# An antibody Fv against a winged helix-turn-helix protein

An arginine near the N-terminus of the target stood out in the starting complex, surrounded by acidic and hydrophobic side chains of an antibody light chain. The target was a winged helix-turn-helix domain-containing protein from Bacteroidales.

Target sequence: MKAKRAIYKLITSNPKVTTAQMADKLNISTRQVQKYLKRLTEQNLIVKEGSRINGSWKILDEEYTDFFGRI

Starting Fv: VH: QVQLQQSGAELSKPGASVKMSCKASGYTSPNAWMHWIKQRPGQGLEWIGYIILVNGYTEYNQNFKDKATLTADKSSSTAYMELSSLTSEDSAVYYCARTDKSGVYWGQGTTLTVSS VL: DIQLTQSPSSLAVSAGDNVTMSCKSSQSLYDSVFKINLVAWYQQKPGQSPKLLIYWASKRDSGVPDRFTGSGSGTDFTLTISRVQVEDLAIYYCHQADDGSTFGGGTKLEIK

The predicted pose of the binder on its target:
Amino acid sequence: MKAKRAIYKLITSNPKVTTAQMADKLNISTRQVQKYLKRLTEQNLIVKEGSRINGSWKILDEEYTDFFGRI
Amino acid sequence: QVQLQQSGAELSKPGASVKMSCKASGYTSPNAWMHWIKQRPGQGLEWIGYIILVNGYTEYNQNFKDKATLTADKSSSTAYMELSSLTSEDSAVYYCARTDKSGVYWGQGTTLTVSS
Amino acid sequence: DIQLTQSPSSLAVSAGDNVTMSCKSSQSLYDSVFKINLVAWYQQKPGQSPKLLIYWASKRDSGVPDRFTGSGSGTDFTLTISRVQVEDLAIYYCHQADDGSTFGGGTKLEIK
Repeated sequence: MKAKRAIYKLITSNPKVTTAQMADKLNISTRQVQKYLKRLTEQNLIVKEGSRINGSWKILDEEYTDFFGRI
Repeated sequence: QVQLQQSGAELSKPGASVKMSCKASGYTSPNAWMHWIKQRPGQGLEWIGYIILVNGYTEYNQNFKDKATLTADKSSSTAYMELSSLTSEDSAVYYCARTDKSGVYWGQGTTLTVSS
Repeated sequence: DIQLTQSPSSLAVSAGDNVTMSCKSSQSLYDSVFKINLVAWYQQKPGQSPKLLIYWASKRDSGVPDRFTGSGSGTDFTLTISRVQVEDLAIYYCHQADDGSTFGGGTKLEIK
């Protein structure tokens, strides 16, 4: 759960961040990064724009961090 | 200003199912999450789960996975909860709650009474 | 599973008193990336829906009087109500949103 929020933060800072870069920065596997990216996508917080291979991330709810921990 | 209107009180028999609703009105965000919370008489608050109105994605408290089903009608900004195989333990007030950039909003609750 | 333990379960005080209540978490609720504690406090008056008072352990929600103060970090959190008023009669719940959503068992505040 904390790793998922960290991935969200990395994307806000760099929409073109790669799974390898996130895995390295967080010291977790690329499989774990992909699991959290899938969950963030399902939660409608991010979407990948462009091709699956060469797209960049878009934040769908830029105010998400403003209501963390309320419910 | 978001307002949540919940459906009216329900009286049901053991073994039946019930479906209740929560309609959002006023100024609303399209990406809102609708949470559901149970409160039995004289008891605390139990989180059931949430649904995301825009895409229908759900997450459930493990304890409610076989009891509650959350659905939504995006066009009417309405979330629904169906409770199945009712027992007396399901007698409670059920709240919906919505969070977005402007705050946390609670419905007035729907009272369910399950009696034989 | 994150468990929240509130104490005391109930208390009764006179108007004007200061009140302190506790919420302890089975796991740390501190997020070091966002530098916040994922703890909220809710007030529920008789016959009413819950109302958010405090989020991120210490930040008051809009319109909440400054006599309500949240504090703590990690696993131990406190709600303090200074100069308690008759309308503060309620049950107070702590809440976590670090992993899922969990409410504590509540602390009932009565005014003598």

Every structure and binding effect here was computed, so each is a plausible guess and not a measurement.

Numbering runs sequentially along each chain. Binder residues are labelled heavy-chain or light-chain, and unlabelled residues, such as that arginine, R5, belong to the target. Each design was built on the parent, the best design so far, and its changes were discarded unless it became the new parent.

## The R5 helix and the Q43 patch

Design 1 combined heavy-chain T99K with light-chain S28A+D31W. The threonine had rested against I71, the serine's backbone had hydrogen-bonded to K2, and the aspartate had formed a salt bridge with R5. With these changes introduced, the predicted verdict was severe impairment. The complex could not be modelled reliably, so the new contacts were unknown. Lost charge pairing and crowding by larger side chains were both possible causes.

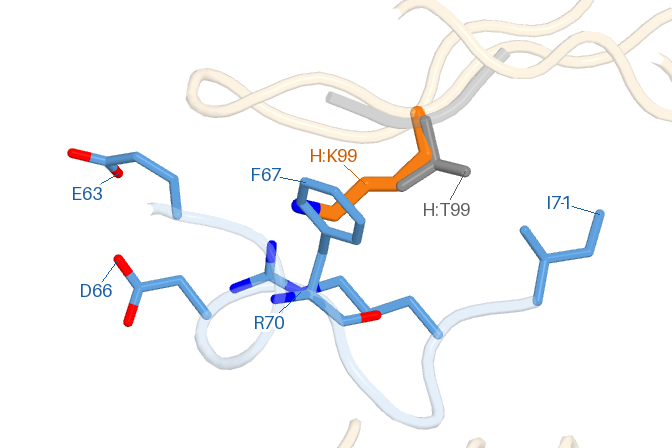
Heavy-chain T99K laid onto the parent's pose near F67, R70 and I71, with the old side chain gray, the new one orange and target residues blue. Only one of the repeated predictions is pictured each time, with dashes for its possible hydrogen bonds; the text goes by what most predictions agree on, which may be fewer bonds.

Design 2 paired heavy-chain Y57N with light-chain Y55R. The first tyrosine had lain against E42 and Q43, and the second had touched and hydrogen-bonded to R70. Following these changes, the target was predicted to be bound worse than by the parent. The pose shifted, the asparagine bonded to the E42 backbone but left Q43, and the arginine found no lasting partner. A positive charge beside R70 was probably unwelcome.

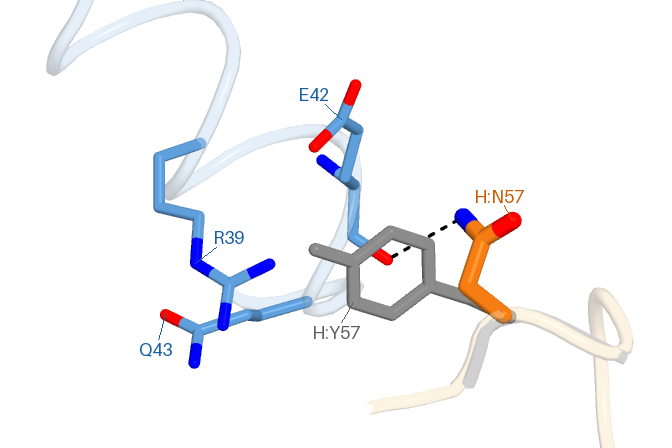
Heavy-chain Y57N beside R39, E42 and Q43.

Design 3 was light-chain S28Q+F34L. The serine had bonded to K2 through its backbone, while the phenylalanine had nestled among R5, K9, T65 and F68. Were this pair adopted, the target was expected to be held more weakly. The glutamine only grazed K2, and the leucine missed T65, suggesting that it filled the hollow less well than a broad ring.

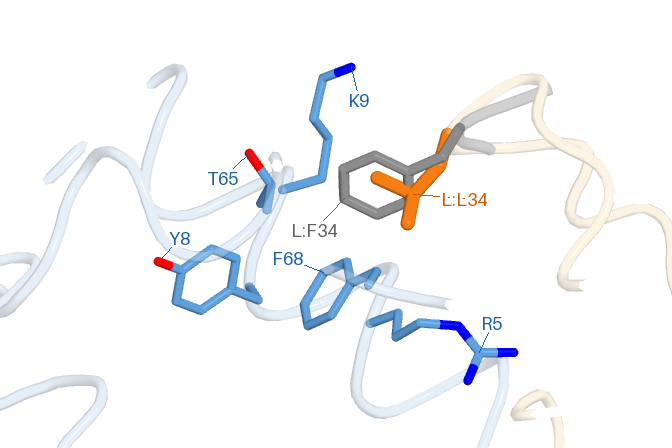
Light-chain F34L among R5, K9, T65 and F68.

Design 4 joined heavy-chain N55H to light-chain A40P+D98N. The asparagine had bonded to the E42 backbone, the alanine had brushed G69 and R70, and the aspartate had formed salt bridges with K2 and R5. The thing to know was that this set greatly weakened the modelled interaction. The histidine moved to N44, the proline stayed marginal, and light-chain N98 only hydrogen-bonded to R5. Losing the charge beside K2 and R5 was a likely cost, though proline might also have strained the backbone.

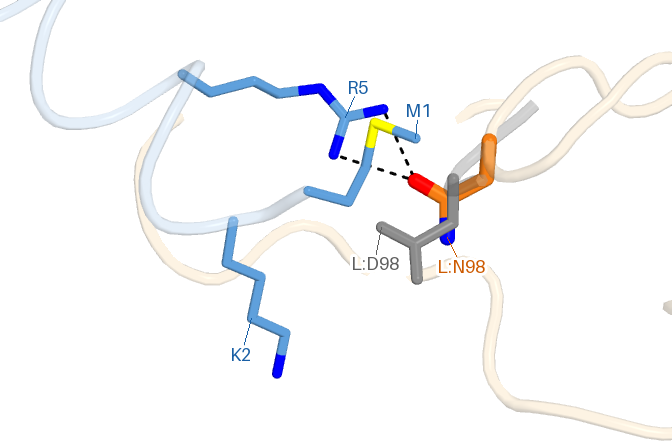
Light-chain D98N with M1, K2 and R5.

Design 5 was light-chain V33A+A97S. The valine had touched A6 and K9, and the alanine G69. Predicted binding after these changes was improved, and this design became the parent. Light-chain A33 kept A6, while light-chain S97 lay loosely near R5 and G69 to I71. Elsewhere, heavy-chain T99 gained contact with F67, and light-chain D98 settled against K2. The benefit may have come from these adjustments, since the changed residues' own contacts did not explain it.

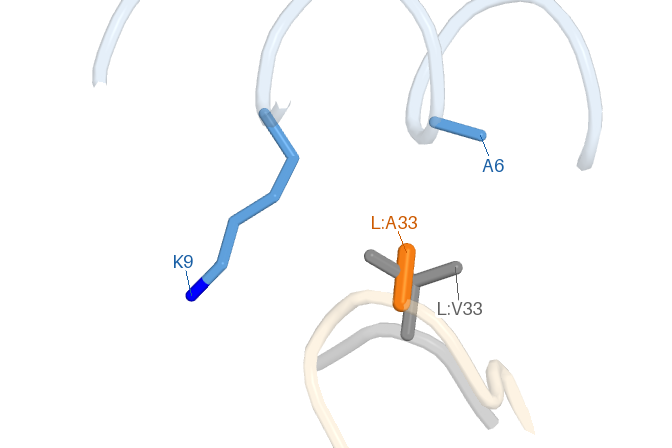
Light-chain V33A next to A6 and K9.

Design 6 combined heavy-chain A97D with light-chain L38D. The alanine had scarcely reached I71, whereas the leucine had pressed against R5 and F68. Introducing the pair sharply decreased predicted affinity. Heavy-chain D97 made no stable contact. Light-chain D38 formed a salt bridge with R5 but abandoned F68, and light-chain D98 lost its own hold on R5. The new acid apparently displaced an existing partner while sacrificing hydrophobic contact.

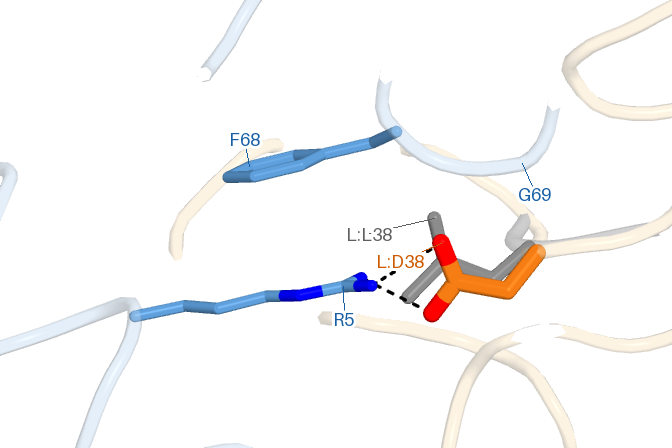
Light-chain L38D with R5, F68 and G69.

## The rim and the surface around F68

Design 7 carried heavy-chain A32I and light-chain V39F+D99E. Of the old residues, only the aspartate had steadily touched the target, at M1. With this set introduced, the computed verdict was improvement, making it the parent. The glutamate stayed on M1, the phenylalanine skimmed G69, and the isoleucine made no regular contact. Heavy-chain K101 gained a salt bridge with E63 and light-chain S97 bonded to the G69 backbone, although other contacts lapsed, including heavy-chain N31 with N44. An indirect effect on loop positions seemed plausible.

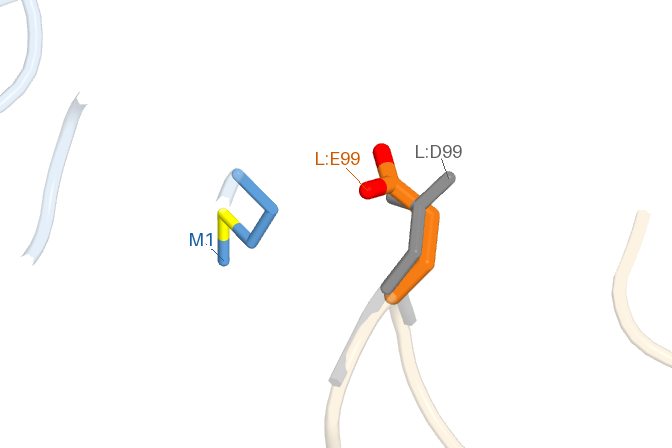
Light-chain D99E beside M1.

Design 8 combined heavy-chain Y57F+D100N with light-chain D31S. The tyrosine had covered E42 and Q43, heavy-chain D100 had brushed F67 and R70, and light-chain D31 had paired with R5. Following these changes, modelled binding was worse than the parent's. The phenylalanine added R39 and the asparagine's backbone bonded to R70, but the serine hardly reached R5. The lost salt bridge probably outweighed the gains.

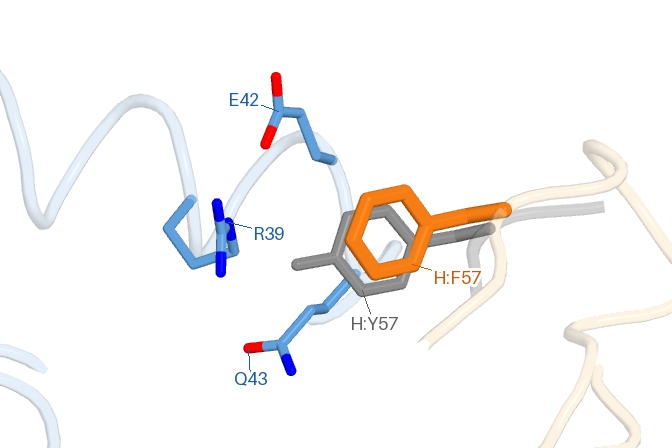
Heavy-chain Y57F beside R39, E42 and Q43.

Design 9, light-chain F34V+Y55R, replaced the ring lying among R5, K9, T65 and F68 and the ring lying against R70. Were both changes adopted, the target was expected to be held far more weakly. The valine reached neither T65 nor F68, and the arginine again had no steady partner. Each position had figured in an earlier setback, so their costs may have added up.

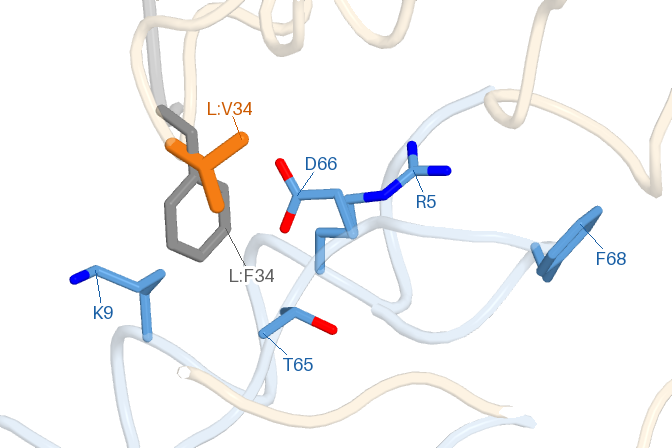
Light-chain F34V with R5, K9, T65 and F68.

Design 10 joined heavy-chain V54D to light-chain D31N+I36P. The valine had touched N44, the aspartate R5, and the isoleucine F68. The main point was a much weaker predicted interaction. Heavy-chain D54 hydrogen-bonded to N44, but the asparagine merely grazed K2 and the proline left F68. Similar size evidently did not let an amide stand in for the acid at R5, and uncovering F68 probably hurt too.

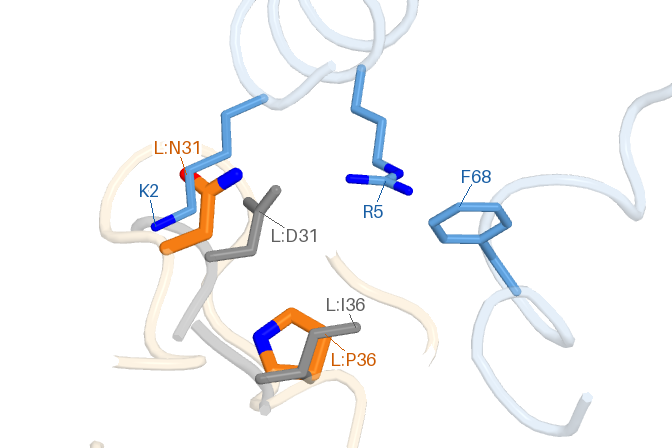
Light-chain D31N+I36P with K2, R5 and F68.

Design 11 was light-chain L38I+S97K. The leucine had spanned R5 and F68, and the serine had bonded to the G69 backbone. Computed binding after these changes was reduced. The lysine formed a salt bridge with D66 and bonded to the backbones of D66 and I71, but the isoleucine lost F68 and only brushed R5. Neighbouring contacts with Y64, T65 and F67 also vanished, so the polar gains apparently came at the expense of fit.

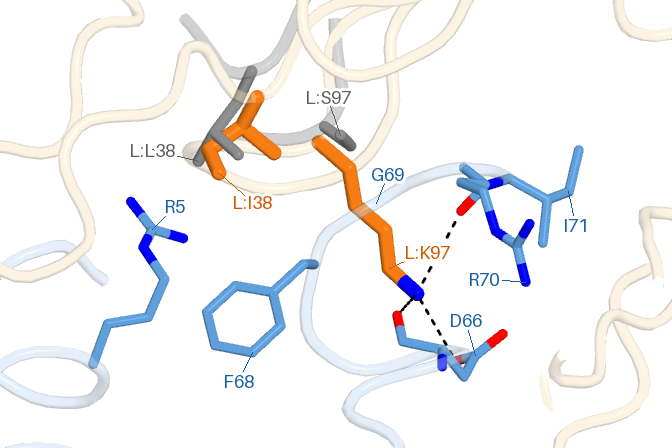
Light-chain L38I+S97K with R5, D66, F68, G69 and I71.

## The C-terminal tail and its surroundings

Design 12 combined heavy-chain I52Y+T99I with light-chain Y30D. The old residues had touched Q43, F67 and, faintly, K2, respectively. Introducing the set greatly decreased predicted affinity. Yet the new tyrosine kept Q43, the isoleucine reached F67, R70 and I71, and the aspartate's backbone bonded to K2. Heavy-chain V54 lost N44, but the contacts did not account for so large a drop.

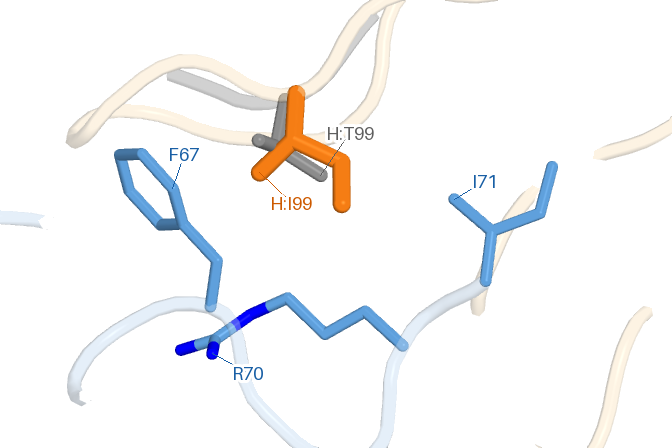
Heavy-chain T99I with F67, R70 and I71.

Design 13 paired heavy-chain D100W with light-chain Y55Q. The aspartate had sat at the edge of F67 and R70, and the tyrosine had touched and hydrogen-bonded to R70. With these introduced, the predicted verdict was impairment. The glutamine preserved the R70 contacts, while the tryptophan grazed E63 and heavy-chain K101 lost its salt bridge there. The bulky ring may have disturbed its loop.

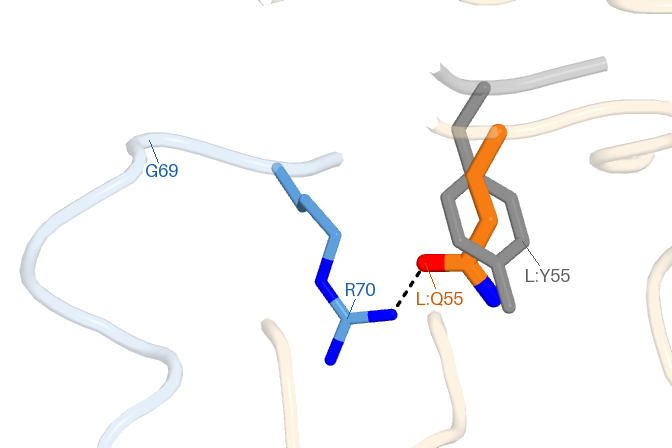
Light-chain Y55Q beside G69 and R70.

Design 14 was heavy-chain S29R+I52S+D100L. The serine had skimmed E63, the isoleucine had rested on Q43, and the aspartate had brushed F67 and R70. Following these changes, the target was predicted to be bound less well than by the parent. Neither the arginine nor the new serine held a contact, and the leucine only grazed T65 and R70. Heavy-chain K101 again lost its E63 salt bridge, hinting that the neighbouring aspartate had helped position it.

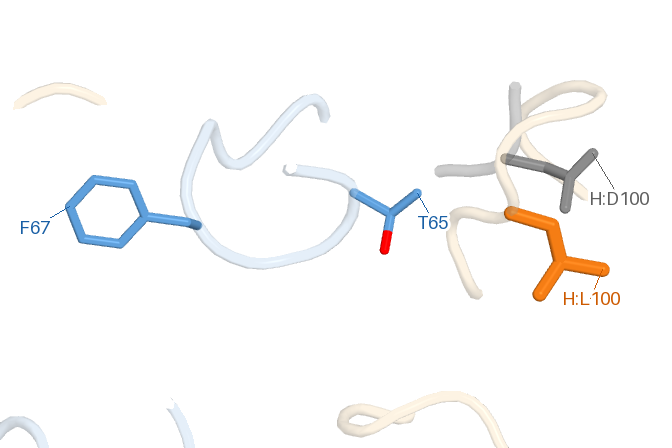
Heavy-chain D100L near T65 and F67.

Design 15 combined heavy-chain T99N with light-chain W56L. The threonine had leaned on F67, and the tryptophan had bonded to the F68 backbone. With the pair adopted, the target was expected to be held more tightly, and this design became the parent. The asparagine kept F67 and hydrogen-bonded to the I71 backbone. The leucine lay against F68 and G69, with a backbone-to-backbone bond to G69. Together they seemed to fit the tail better, although light-chain Y55 and light-chain S97 lost their hydrogen bonds to it.

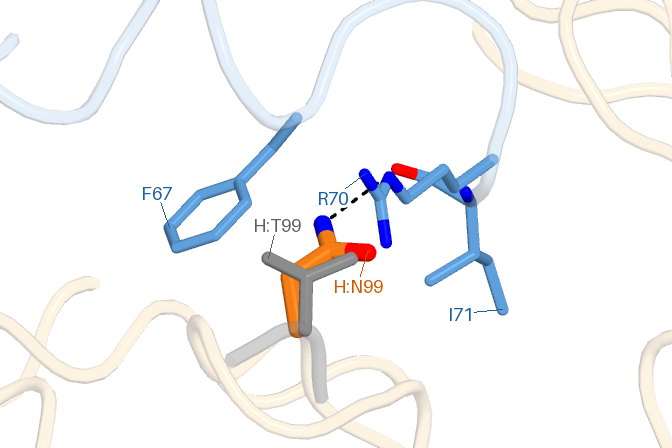
Heavy-chain T99N with F67, R70 and I71.

Design 16 was light-chain D31W+G100V. The aspartate had paired with R5, and the glycine had just reached M1. The point to note was a greatly weakened interaction in the prediction. The tryptophan lay against K2 instead of R5, the valine had no stable contact, and light-chain A33 lost A6 and K9. Every design that replaced light-chain D31 fared worse, which implicated its charge, although it was never changed alone.

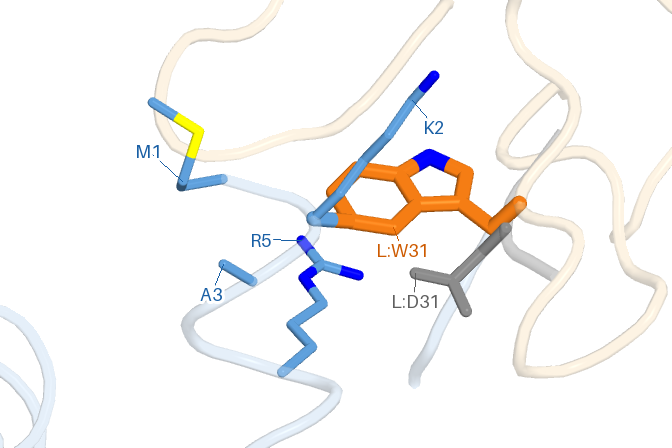
Light-chain D31W with M1, K2 and R5.

Design 17 joined heavy-chain K101N to light-chain Y30T. The lysine had formed the salt bridge with E63, and the tyrosine had brushed K2. Modelled binding after these changes was much reduced. The threonine still brushed K2, but the asparagine only skimmed E63 and T65, and other heavy-chain contacts with D61, E63 and Y64 disappeared. The lysine had probably anchored this stretch.

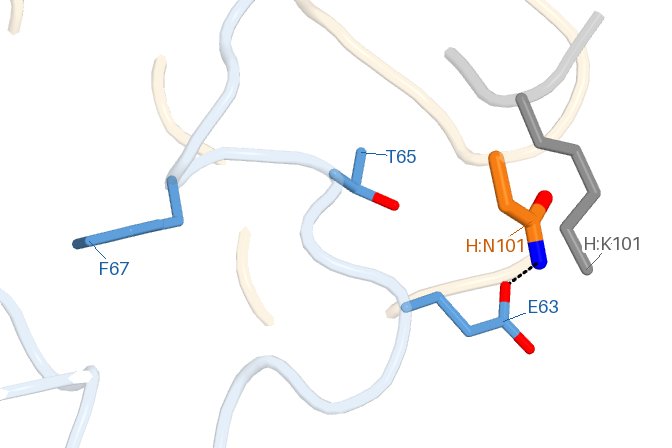
Heavy-chain K101N near E63, T65 and F67.

Design 18 combined heavy-chain Y50S+N99E with light-chain G100E. The tyrosine had hydrogen-bonded to Q43, the asparagine had engaged F67 and the I71 backbone, and the glycine had grazed M1. Introducing these changes decreased predicted affinity. Heavy-chain E99 touched F67 and I71 without the hydrogen bond, and the other new residues made no lasting contact. Likely explanations were that a charged glutamate cannot donate a hydrogen bond and that serine was too short to reach Q43.

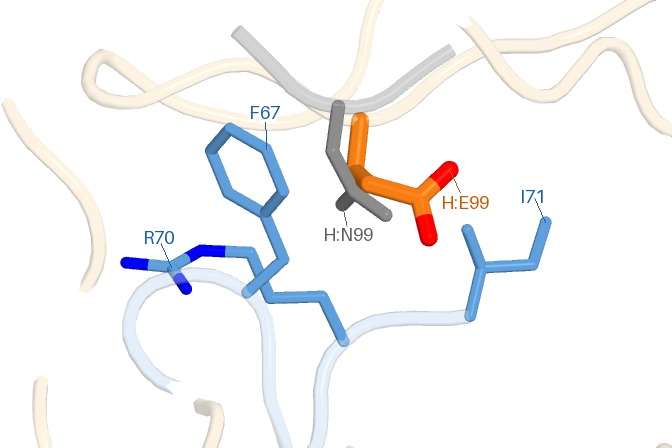
Heavy-chain N99E with F67, R70 and I71.

## The whole interface

Design 15 was the best overall, with predicted binding far better than at the start. It carried heavy-chain A32I+T99N and light-chain V33A+V39F+W56L+A97S+D99E.

Final Fv: VH: QVQLQQSGAELSKPGASVKMSCKASGYTSPNIWMHWIKQRPGQGLEWIGYIILVNGYTEYNQNFKDKATLTADKSSSTAYMELSSLTSEDSAVYYCARNDKSGVYWGQGTTLTVSS VL: DIQLTQSPSSLAVSAGDNVTMSCKSSQSLYDSAFKINLFAWYQQKPGQSPKLLIYLASKRDSGVPDRFTGSGSGTDFTLTISRVQVEDLAIYYCHQSDEGSTFGGGTKLEIK

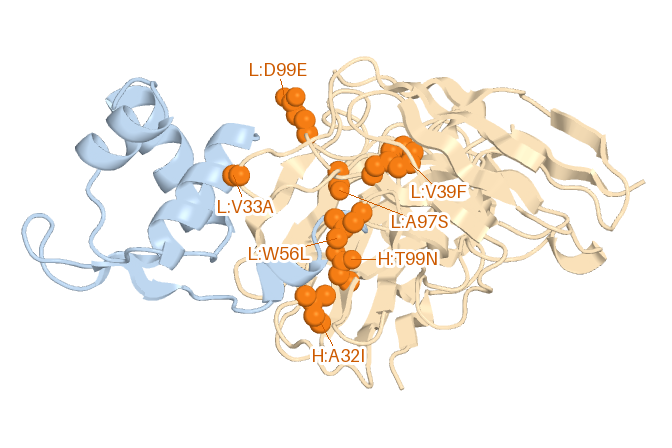
The final complex, with the target pale blue, the binder pale orange and side chains that differ from the start as orange spheres.

Because changes always came in groups, preferences at single positions remained inferences. The predictions favored matched charges: aspartates at light-chain 31 and 98 for the basic patch of K2 and R5, and lysine at heavy-chain 101 for E63, with heavy-chain D100 beside it. Around F68 they favored well-fitted hydrophobic side chains, namely a ring at light-chain 34, isoleucine at light-chain 36 and leucines at light-chain 38 and 56. The tail was best served by a compact, neutral hydrogen-bond donor at heavy-chain 99 and tyrosine at light-chain 55. The Q43 patch was best covered by tyrosines at heavy-chain 50 and 57 and isoleucine at heavy-chain 52, while small residues sufficed at light-chain 33 and 97.

The predictions disfavored removing the salt bridges to R5 or E63, uncovering F68, placing arginine next to R70, and putting a charged or bulkier residue at heavy-chain 99. They also argued against adding a salt bridge where it displaced existing hydrophobic contacts.